Designing an antibody Fv against a Flavobacterium HTH-like protein

The target is an HTH-like domain-containing protein from Flavobacterium.

Target sequence (residues named without a prefix): MSIAELGVILSDMYNNSPKEDAALMIRLFGIRYAAEIKKDNYSNEEIMKASGISNLYLNELSKGLKLSEYVSPKQL

Starting Fv (heavy chain H: and light chain L:, each numbered sequentially): VH: QVQLQQSGPRLVRPSQTLSLTCAISGDSIFTLRFLWSWIRQSPSRGLEWLGRTLSPPTWRNDYAVSVKSRITVNPDTSRNQFTLQLNSVTPEDTALYYCARYDNQVDKFDIWGQGTLVTVSS VL: QSALTQPASVSGSPGQSITISCTGTSSDVRNIDGVSWYQQHPDKAPKVLLYEVSKRASGVSSRFSGSKSGNTASLTISGLQAEDQADYHCSSPLDHRHVVFGGGTKLTVL

Computed backbone of the complex, before any changes:
Amino acid sequence: MSIAELGVILSDMYNNSPKEDAALMIRLFGIRYAAEIKKDNYSNEEIMKASGISNLYLNELSKGLKLSEYVSPKQL
Amino acid sequence: QVQLQQSGPRLVRPSQTLSLTCAISGDSIFTLRFLWSWIRQSPSRGLEWLGRTLSPPTWRNDYAVSVKSRITVNPDTSRNQFTLQLNSVTPEDTALYYCARYDNQVDKFDIWGQGTLVTVSS
Amino acid sequence: QSALTQPASVSGSPGQSITISCTGTSSDVRNIDGVSWYQQHPDKAPKVLLYEVSKRASGVSSRFSGSKSGNTASLTISGLQAEDQADYHCSSPLDHRHVVFGGGTKLTVL
């Protein structure tokens, strides 16, 4: 999966979330797509840039990637 | 060099719909990074963010609580522009209206239209 | 009432420094860390000066600087000049879907 495709997915999950869930959706993205991110060795900064969302959420993406070591997302 | 050019009527009667257009040149409305926004200014309320639309594929609209029952912001991708419609206006809607590009990645309004003074009066 | 509070007016003499405050809540991660500042001369659209608290927009003089402490962001103008006389506005994301402006500050250069 390309960096551009990952960026669109992150942007869509963030922008369509209820306002209480915005940071949570960024973490969920990190959990769900951790394997794709690691496979192609994308940096968190590159993913944030491709998504167009605020750089202030970089730490939330990092938290999601860490959580992927401990949790699996629900099948959607 | 990106520019926002506003157009629309300057006088609107009470109970009618205020309608303004913002044309984008030098950039495309199709971006993930930029949010296309409307802001108004009056002596009593200062600058007031009204709402925005996102680029495709989302096309989500977000509106200020104060106007959300009356406002619509519409993208027009074929003309590379977006519009403001504010229904059921009163004299309290008299203001200087701006369109602006919001850089969502770094949180700033970096490009503004020239402004349109709209008077709501009978 | 505004989520961002600014003084209604400030004044200073040429060559001095002045500071304009913008105070908000810290209930949203972007509220103060995402603050931006705008200069507006009479009959002109606002122009961005600073973003992300302290970053200067392209072409903005180093006389304009920004800082924060707690839930208050500050714009400092050093070496005050006559052309700095204008209205100054702060803005910040309220949440991921909404943006707010402060009430604005009129700067008078005496």

All structures and binding effects described here are inferred by computation, and none has been measured.

H:L54 rests against N15, L:D95 lies against K19, and L:D28 grazes Y57. With the starting Fv as the parent, what follows from H:L54→F, L:D28→N and L:D95→S?

Result: The set is expected to hurt, so the parent stays. H:F54 and L:S95 keep their partners, while L:N28 leaves Y57. Some packing appears elsewhere, but L:V29 loses Y57 and L:R30 loses its hydrogen bond to Y14, which may outweigh the gains.

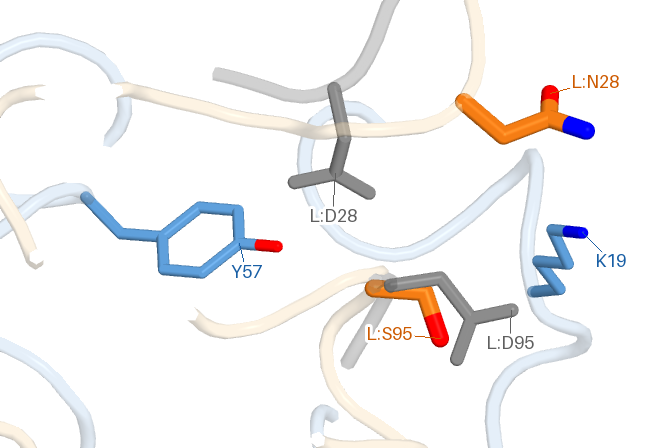
L:D95→S and L:D28→N with K19 and Y57, showing old side chains in gray, new ones in orange and target residues in blue. Each close-up shows one of several predicted models, with close polar atoms joined by dashes; the text follows the consensus of the predictions, so the two can differ.

H:L32 sits against V8, S11 and S51, and H:R60 brushes N15 and N16. H:Q105 touches G52 and hydrogen-bonds to the backbones of M48 and N55. What about H:L32→F, H:R60→N and H:Q105→Y, with L:D95→F beside K19?

Result: These substitutions are predicted to destabilize the complex greatly. No reliable binding arrangement emerges. Three new aromatic rings may crowd the interface, though none can be singled out.

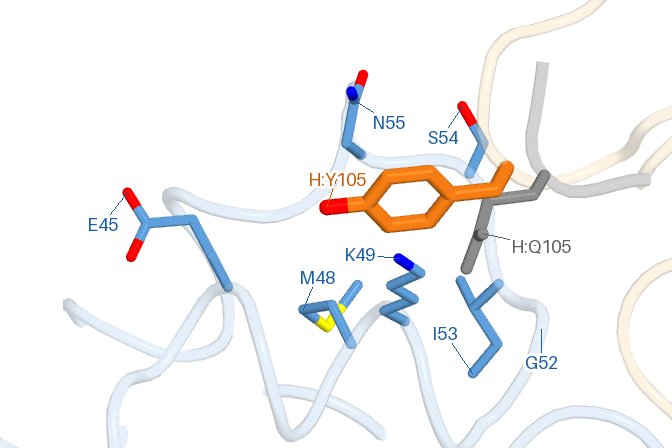
H:Q105→Y with target residues including M48, G52 and N55.

L:H96 nestles among Y14, K19 and A22 and hydrogen-bonds to S17, whereas H:V106 only skims N55. How does a design with H:V106→Y and L:H96→K fare?

Result: It is computed to be about neutral and is not kept. The lysine retains Y14, S17 and K19 and bonds to the Y14 backbone, so it can apparently do much of the histidine's job. H:Y106 remains peripheral. L:E52 gains a bond to N55, while H:Q105 loses M48 and G52.

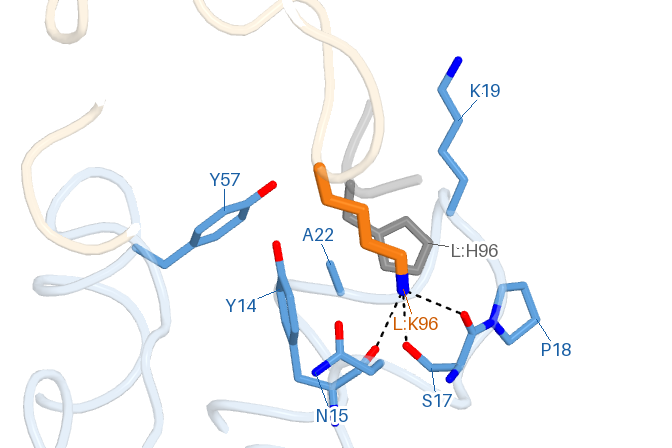
L:H96→K with target residues including Y14, S17, K19 and A22.

H:N104 pairs its backbone with that of S54. Suppose H:N104→L comes with H:L32→H at the V8 patch, and with L:D95→W and L:H96→Y, both next to K19. What would you expect?

Result: The combination is computed to be highly unfavorable, and the Fv has no dependable placement. Adjacent large rings may fit poorly around K19, although the heavy-chain substitutions could matter as much.

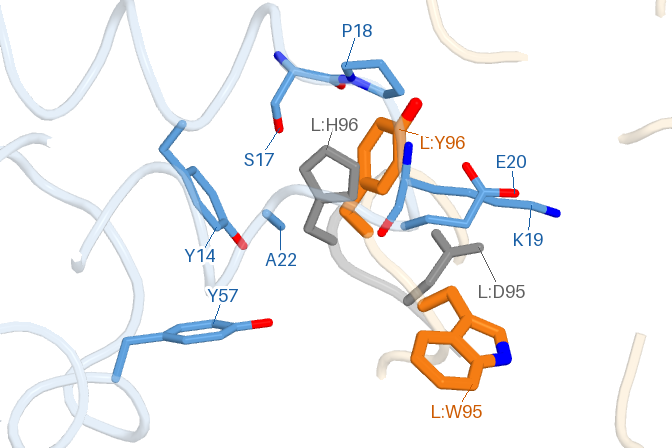
L:H96→Y and L:D95→W, laid onto the parent's pose, with Y14, S17 and K19.

L:D33 lies against L56, and L:R97 lightly touches S17 and P18. What happens with L:D33→L and L:R97→E, plus H:N104→S at the backbone link to S54?

Result: This is expected to hurt badly. The binding geometry is too uncertain for contacts to explain why, even though leucine might seem a natural partner for L56.

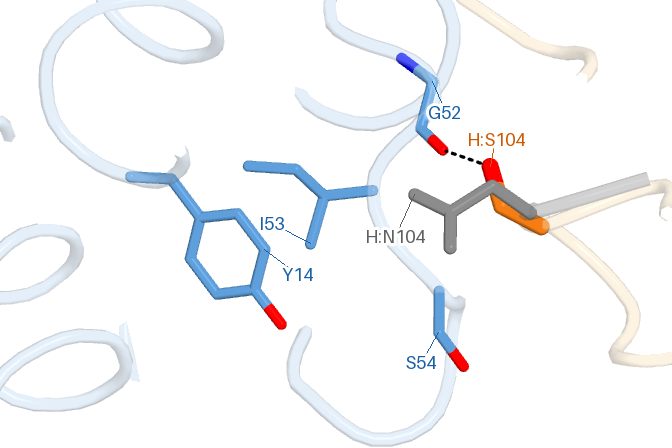
H:N104→S with Y14, G52, I53 and S54.

H:F30 has no lasting target contact, H:R60 hovers by N15 and N16, and L:R97 by S17 and P18. Where do H:F30→N, H:R60→T and L:R97→K lead?

Result: Predicted stability is essentially unchanged, and the parent stays. L:K97 hydrogen-bonds to the S17 backbone, while the other two positions remain marginal. An added hydrogen bond may gain little when it replaces one to water.

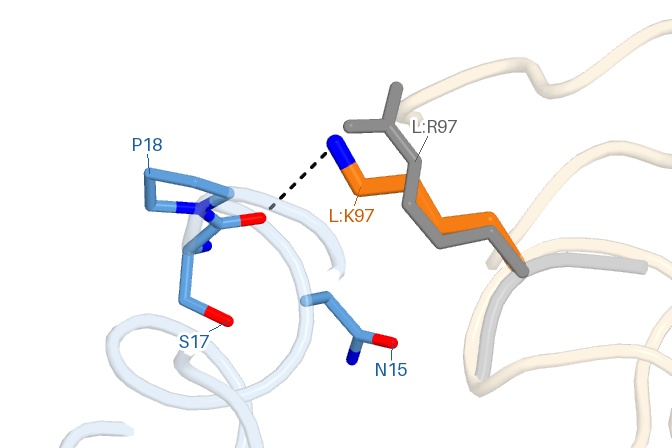
L:R97→K with N15, S17 and P18.

Consider again H:L32 on V8, S11 and S51, H:R60 near N15, and L:D95 and L:H96 around K19. What comes of H:L32→H, H:R60→A, L:D95→E and L:H96→W?

Result: Severe destabilization is predicted, with no trustworthy model of the complex. Histidine may be too polar beside V8, or tryptophan too broad for the space by S17.

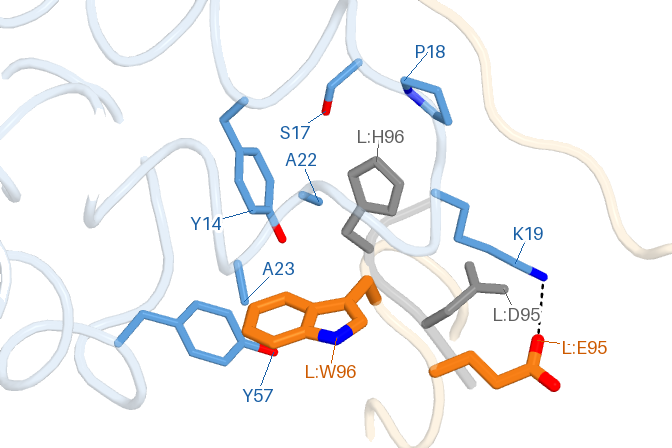
L:H96→W and L:D95→E with target residues including Y14, S17, K19 and A22.

H:P56 makes no consistent contact, and L:D28 only just reaches Y57. What do H:P56→Y and L:D28→E do?

Result: The pair is predicted to stabilize the complex, and this design becomes the parent. H:Y56 packs against V8, plausibly shielding a hydrophobic surface that proline did not reach, while L:E28 has no steady partner. H:P57 meets D12, H:Q105 trades G52 for K49, and L:E52 bonds to N55, although H:L32 lets go of S11 and S51. The tyrosine is not tested alone, so the credit belongs to the pair.

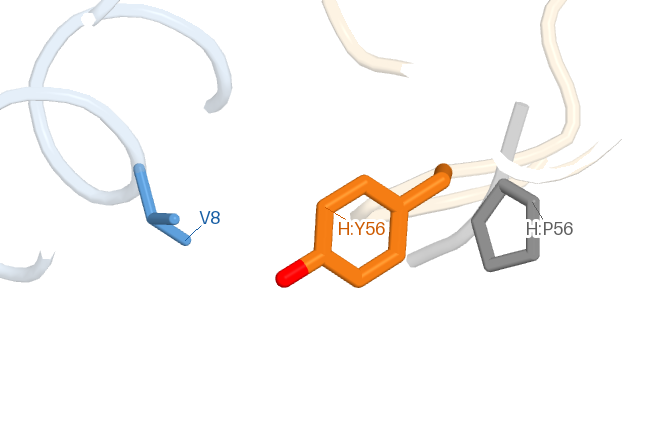
H:P56→Y with V8.

In this parent, H:L32 touches only V8 and L:D33 grazes L56. H:R60 bonds to the backbone of N15, and L:R97 to those of N15 and S17. How about H:L32→I, H:R60→T, L:D33→E and L:R97→K?

Result: The design is computed to be favorable, and all four substitutions carry forward. H:I32 spans V8, S11 and S51, suggesting that branching nearer the backbone suits this patch. L:K97 keeps the backbone bonds and lays its chain along P18 and K19. H:T60 gives up the arginine's bond, and L:E33 still only grazes L56. H:R60→T and L:R97→K appeared earlier in a neutral set, so the gain may depend on the other two or on the changed parent.

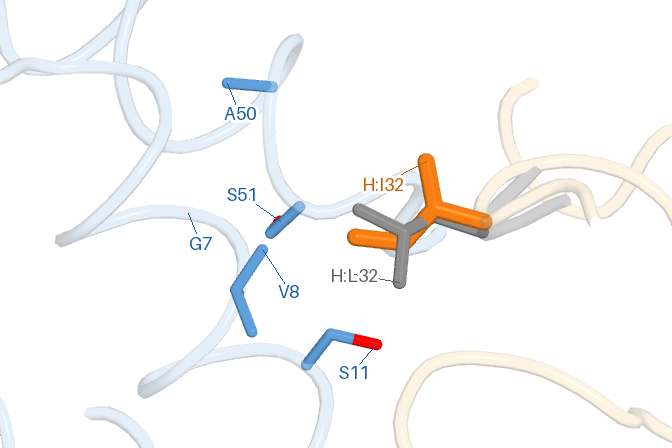
H:L32→I with G7, V8, S11, A50 and S51.

H:R33 now skirts G52, H:N104 bonds to the G52 backbone, and H:D107 bonds to S54. What is the effect of H:R33→K, H:N104→I and H:D107→F?

Result: They are expected to hurt a great deal, and no convincing bound structure results. Isoleucine and phenylalanine side chains cannot form hydrogen bonds, which probably leaves this polar target loop short of partners.

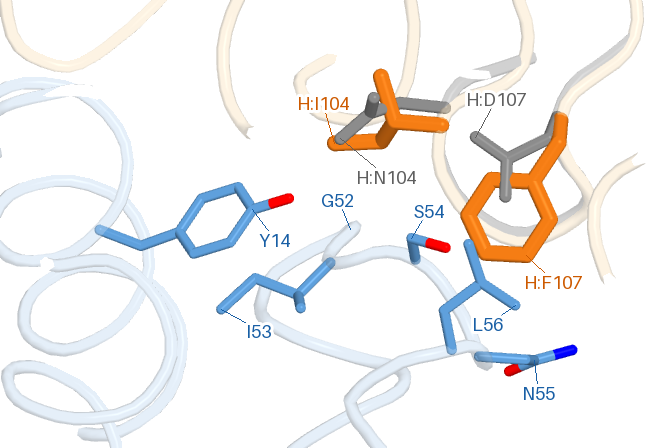
H:N104→I and H:D107→F, laid onto the parent's pose, with G52, S54 and their neighbors.

Neither H:W59 nor L:I32 steadily touches the target, and L:G34 has only a glancing contact with L56. What would you predict for H:W59→I, L:I32→L and L:G34→A?

Result: Together they are expected to help, and this design becomes the parent. L:A34 packs against L56, its added methyl group perhaps filling a small gap. H:I59 and L:L32 stay off the target, but could contribute by shaping their loops.

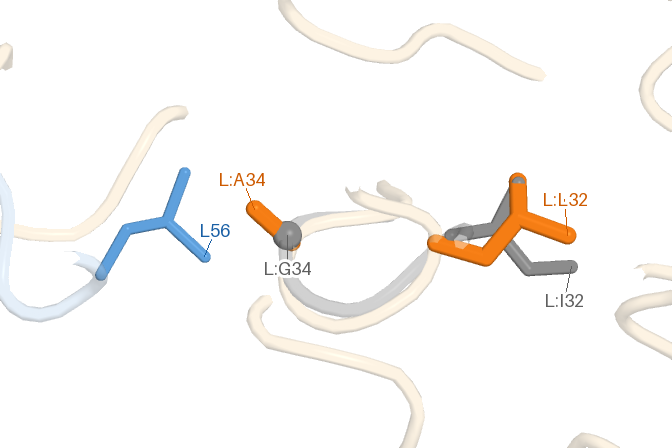
L:G34→A and L:I32→L with L56.

H:P57 rests on V8 and D12, and L:K97 holds N15, S17, P18 and K19. H:V106 skims N55, while L:N31 has no regular partner. What follows from H:P57→Y, H:V106→I, L:N31→H and L:K97→R?

Result: The computed effect is strongly unfavorable. H:Y57 bonds to S11 and D12 and reaches N15 and N16, but leaves V8. L:R97 retains only K19, H:L54 loses N15, and H:T58 loses its bond to D12. The tyrosine's new contacts may come at the cost of displacing established ones.

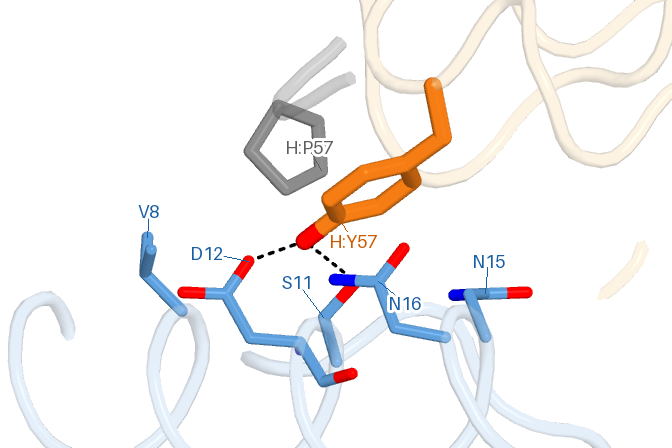
H:P57→Y with V8, S11, D12, N15 and N16, the parent laid onto the new pose.

H:N104, H:Q105 and H:D107 hydrogen-bond to G52, N55 and S54, respectively. What if H:N104→Y, H:Q105→Y and H:D107→A accompany H:P57→N, next to V8 and D12?

Result: This is predicted to destabilize the complex sharply, leaving its geometry unresolved. Alanine cannot make the aspartate's bond, and neighboring tyrosines may keep the two loops from approaching closely.

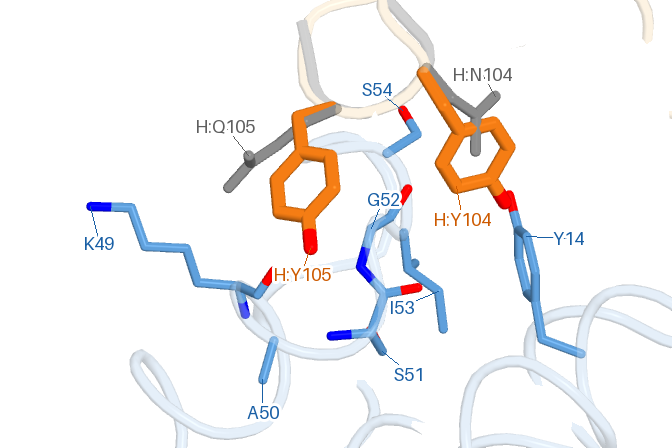
H:N104→Y and H:Q105→Y, laid onto the parent's pose, with Y14 and K49 through S54.

Both L:E52 and the backbone of H:Q105 bond to N55. L:A34 meets L56, and L:H98 brushes K19. How does the complex respond to H:Q105→N, L:A34→W, L:E52→S and L:H98→Q?

Result: The set is expected to hurt severely, and no new contacts can be assigned with confidence. Tryptophan may overfill a space that suits alanine, and serine may be too short to reach N55.

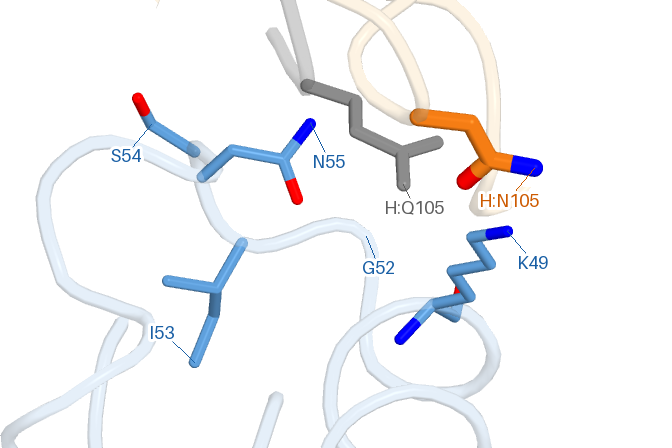
H:Q105→N with K49 and G52 through N55.

H:I32 covers V8, S11 and S51, H:L54 touches N15, H:T58 bonds to D12, and L:N31 has no steady contact. What do you make of H:I32→Y, H:L54→F, H:T58→D and L:N31→D?

Result: This design is computed to be very unfavorable. H:D58 puts a negative charge close to D12, probably repelling it, and H:Y32 shifts to A50 and G52. H:F54 still meets N15, but H:T60 and L:K97 lose their hold there.

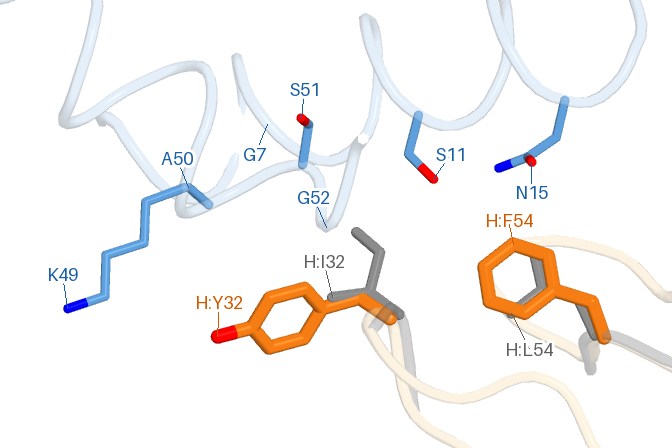
H:I32→Y and H:L54→F with target residues including S11, N15, A50 and G52.

With H:P57 against V8 and D12, and H:Q105 paired backbone to backbone with N55, what do H:P57→K and H:Q105→T bring?

Result: A large destabilization is predicted, so the parent stays. H:K57 forms a salt bridge with D12 and H:T105 keeps the backbone bond, although position 57 leaves V8 and L:K97 leaves P18. These contacts hardly explain so large a penalty. Losing proline's rigidity or adding threonine's branch may disturb the loops.

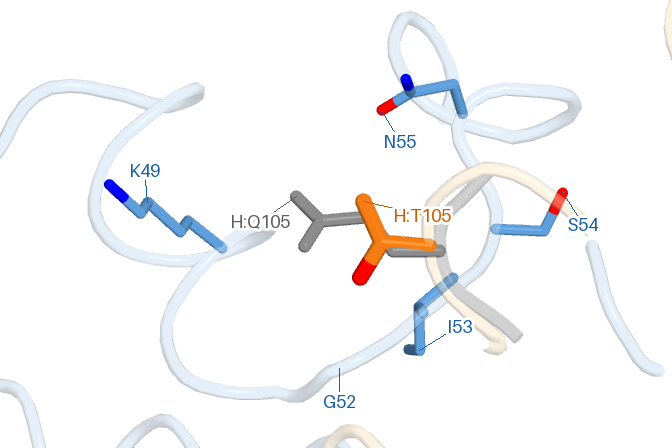
H:Q105→T with K49 and G52 through N55.

The best design overall carries H:L32→I, H:P56→Y, H:W59→I, H:R60→T, L:D28→E, L:I32→L, L:D33→E, L:G34→A and L:R97→K. It is computed to be far more favorable than the starting Fv, and its interface is modelled with confidence.

Final Fv: VH: QVQLQQSGPRLVRPSQTLSLTCAISGDSIFTIRFLWSWIRQSPSRGLEWLGRTLSYPTITNDYAVSVKSRITVNPDTSRNQFTLQLNSVTPEDTALYYCARYDNQVDKFDIWGQGTLVTVSS VL: QSALTQPASVSGSPGQSITISCTGTSSEVRNLEAVSWYQQHPDKAPKVLLYEVSKRASGVSSRFSGSKSGNTASLTISGLQAEDQADYHCSSPLDHKHVVFGGGTKLTVL

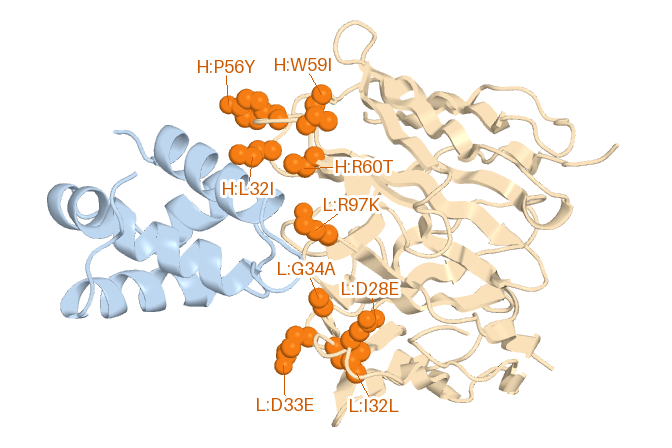
The whole final complex, with the target pale blue, the binder pale orange and side chains that differ from the start as orange spheres.

What, then, does this target want? Every design combines substitutions, so single-position preferences are inferences. Around V8, the predictions favor fitted, largely nonpolar packing from isoleucine at H:32, tyrosine at H:56 and proline at H:57. Further along that helix, they favor a neutral hydrogen-bond partner for D12, H:T58, with H:L54 and H:T60 against N15.

At the S17 to K19 loop, they favor side chains that both pack and bond to exposed backbone, namely L:H96 and L:K97, with L:D95 alongside. Lysine also appears tolerable at L:96. From G52 to N55, they favor keeping the polar network of H:N104, H:Q105, H:D107 and L:E52, while the small L:A34 joins L:E33 against L56.

The predictions disfavor designs that put aromatic rings at H:32, place an acid at H:58, replace H:P57, or swap the polar heavy-chain network for hydrophobic bulk. Designs with larger rings at L:34, L:95 or L:96 also fare poorly. What they favor is added packing that leaves the existing hydrogen bonds largely in place.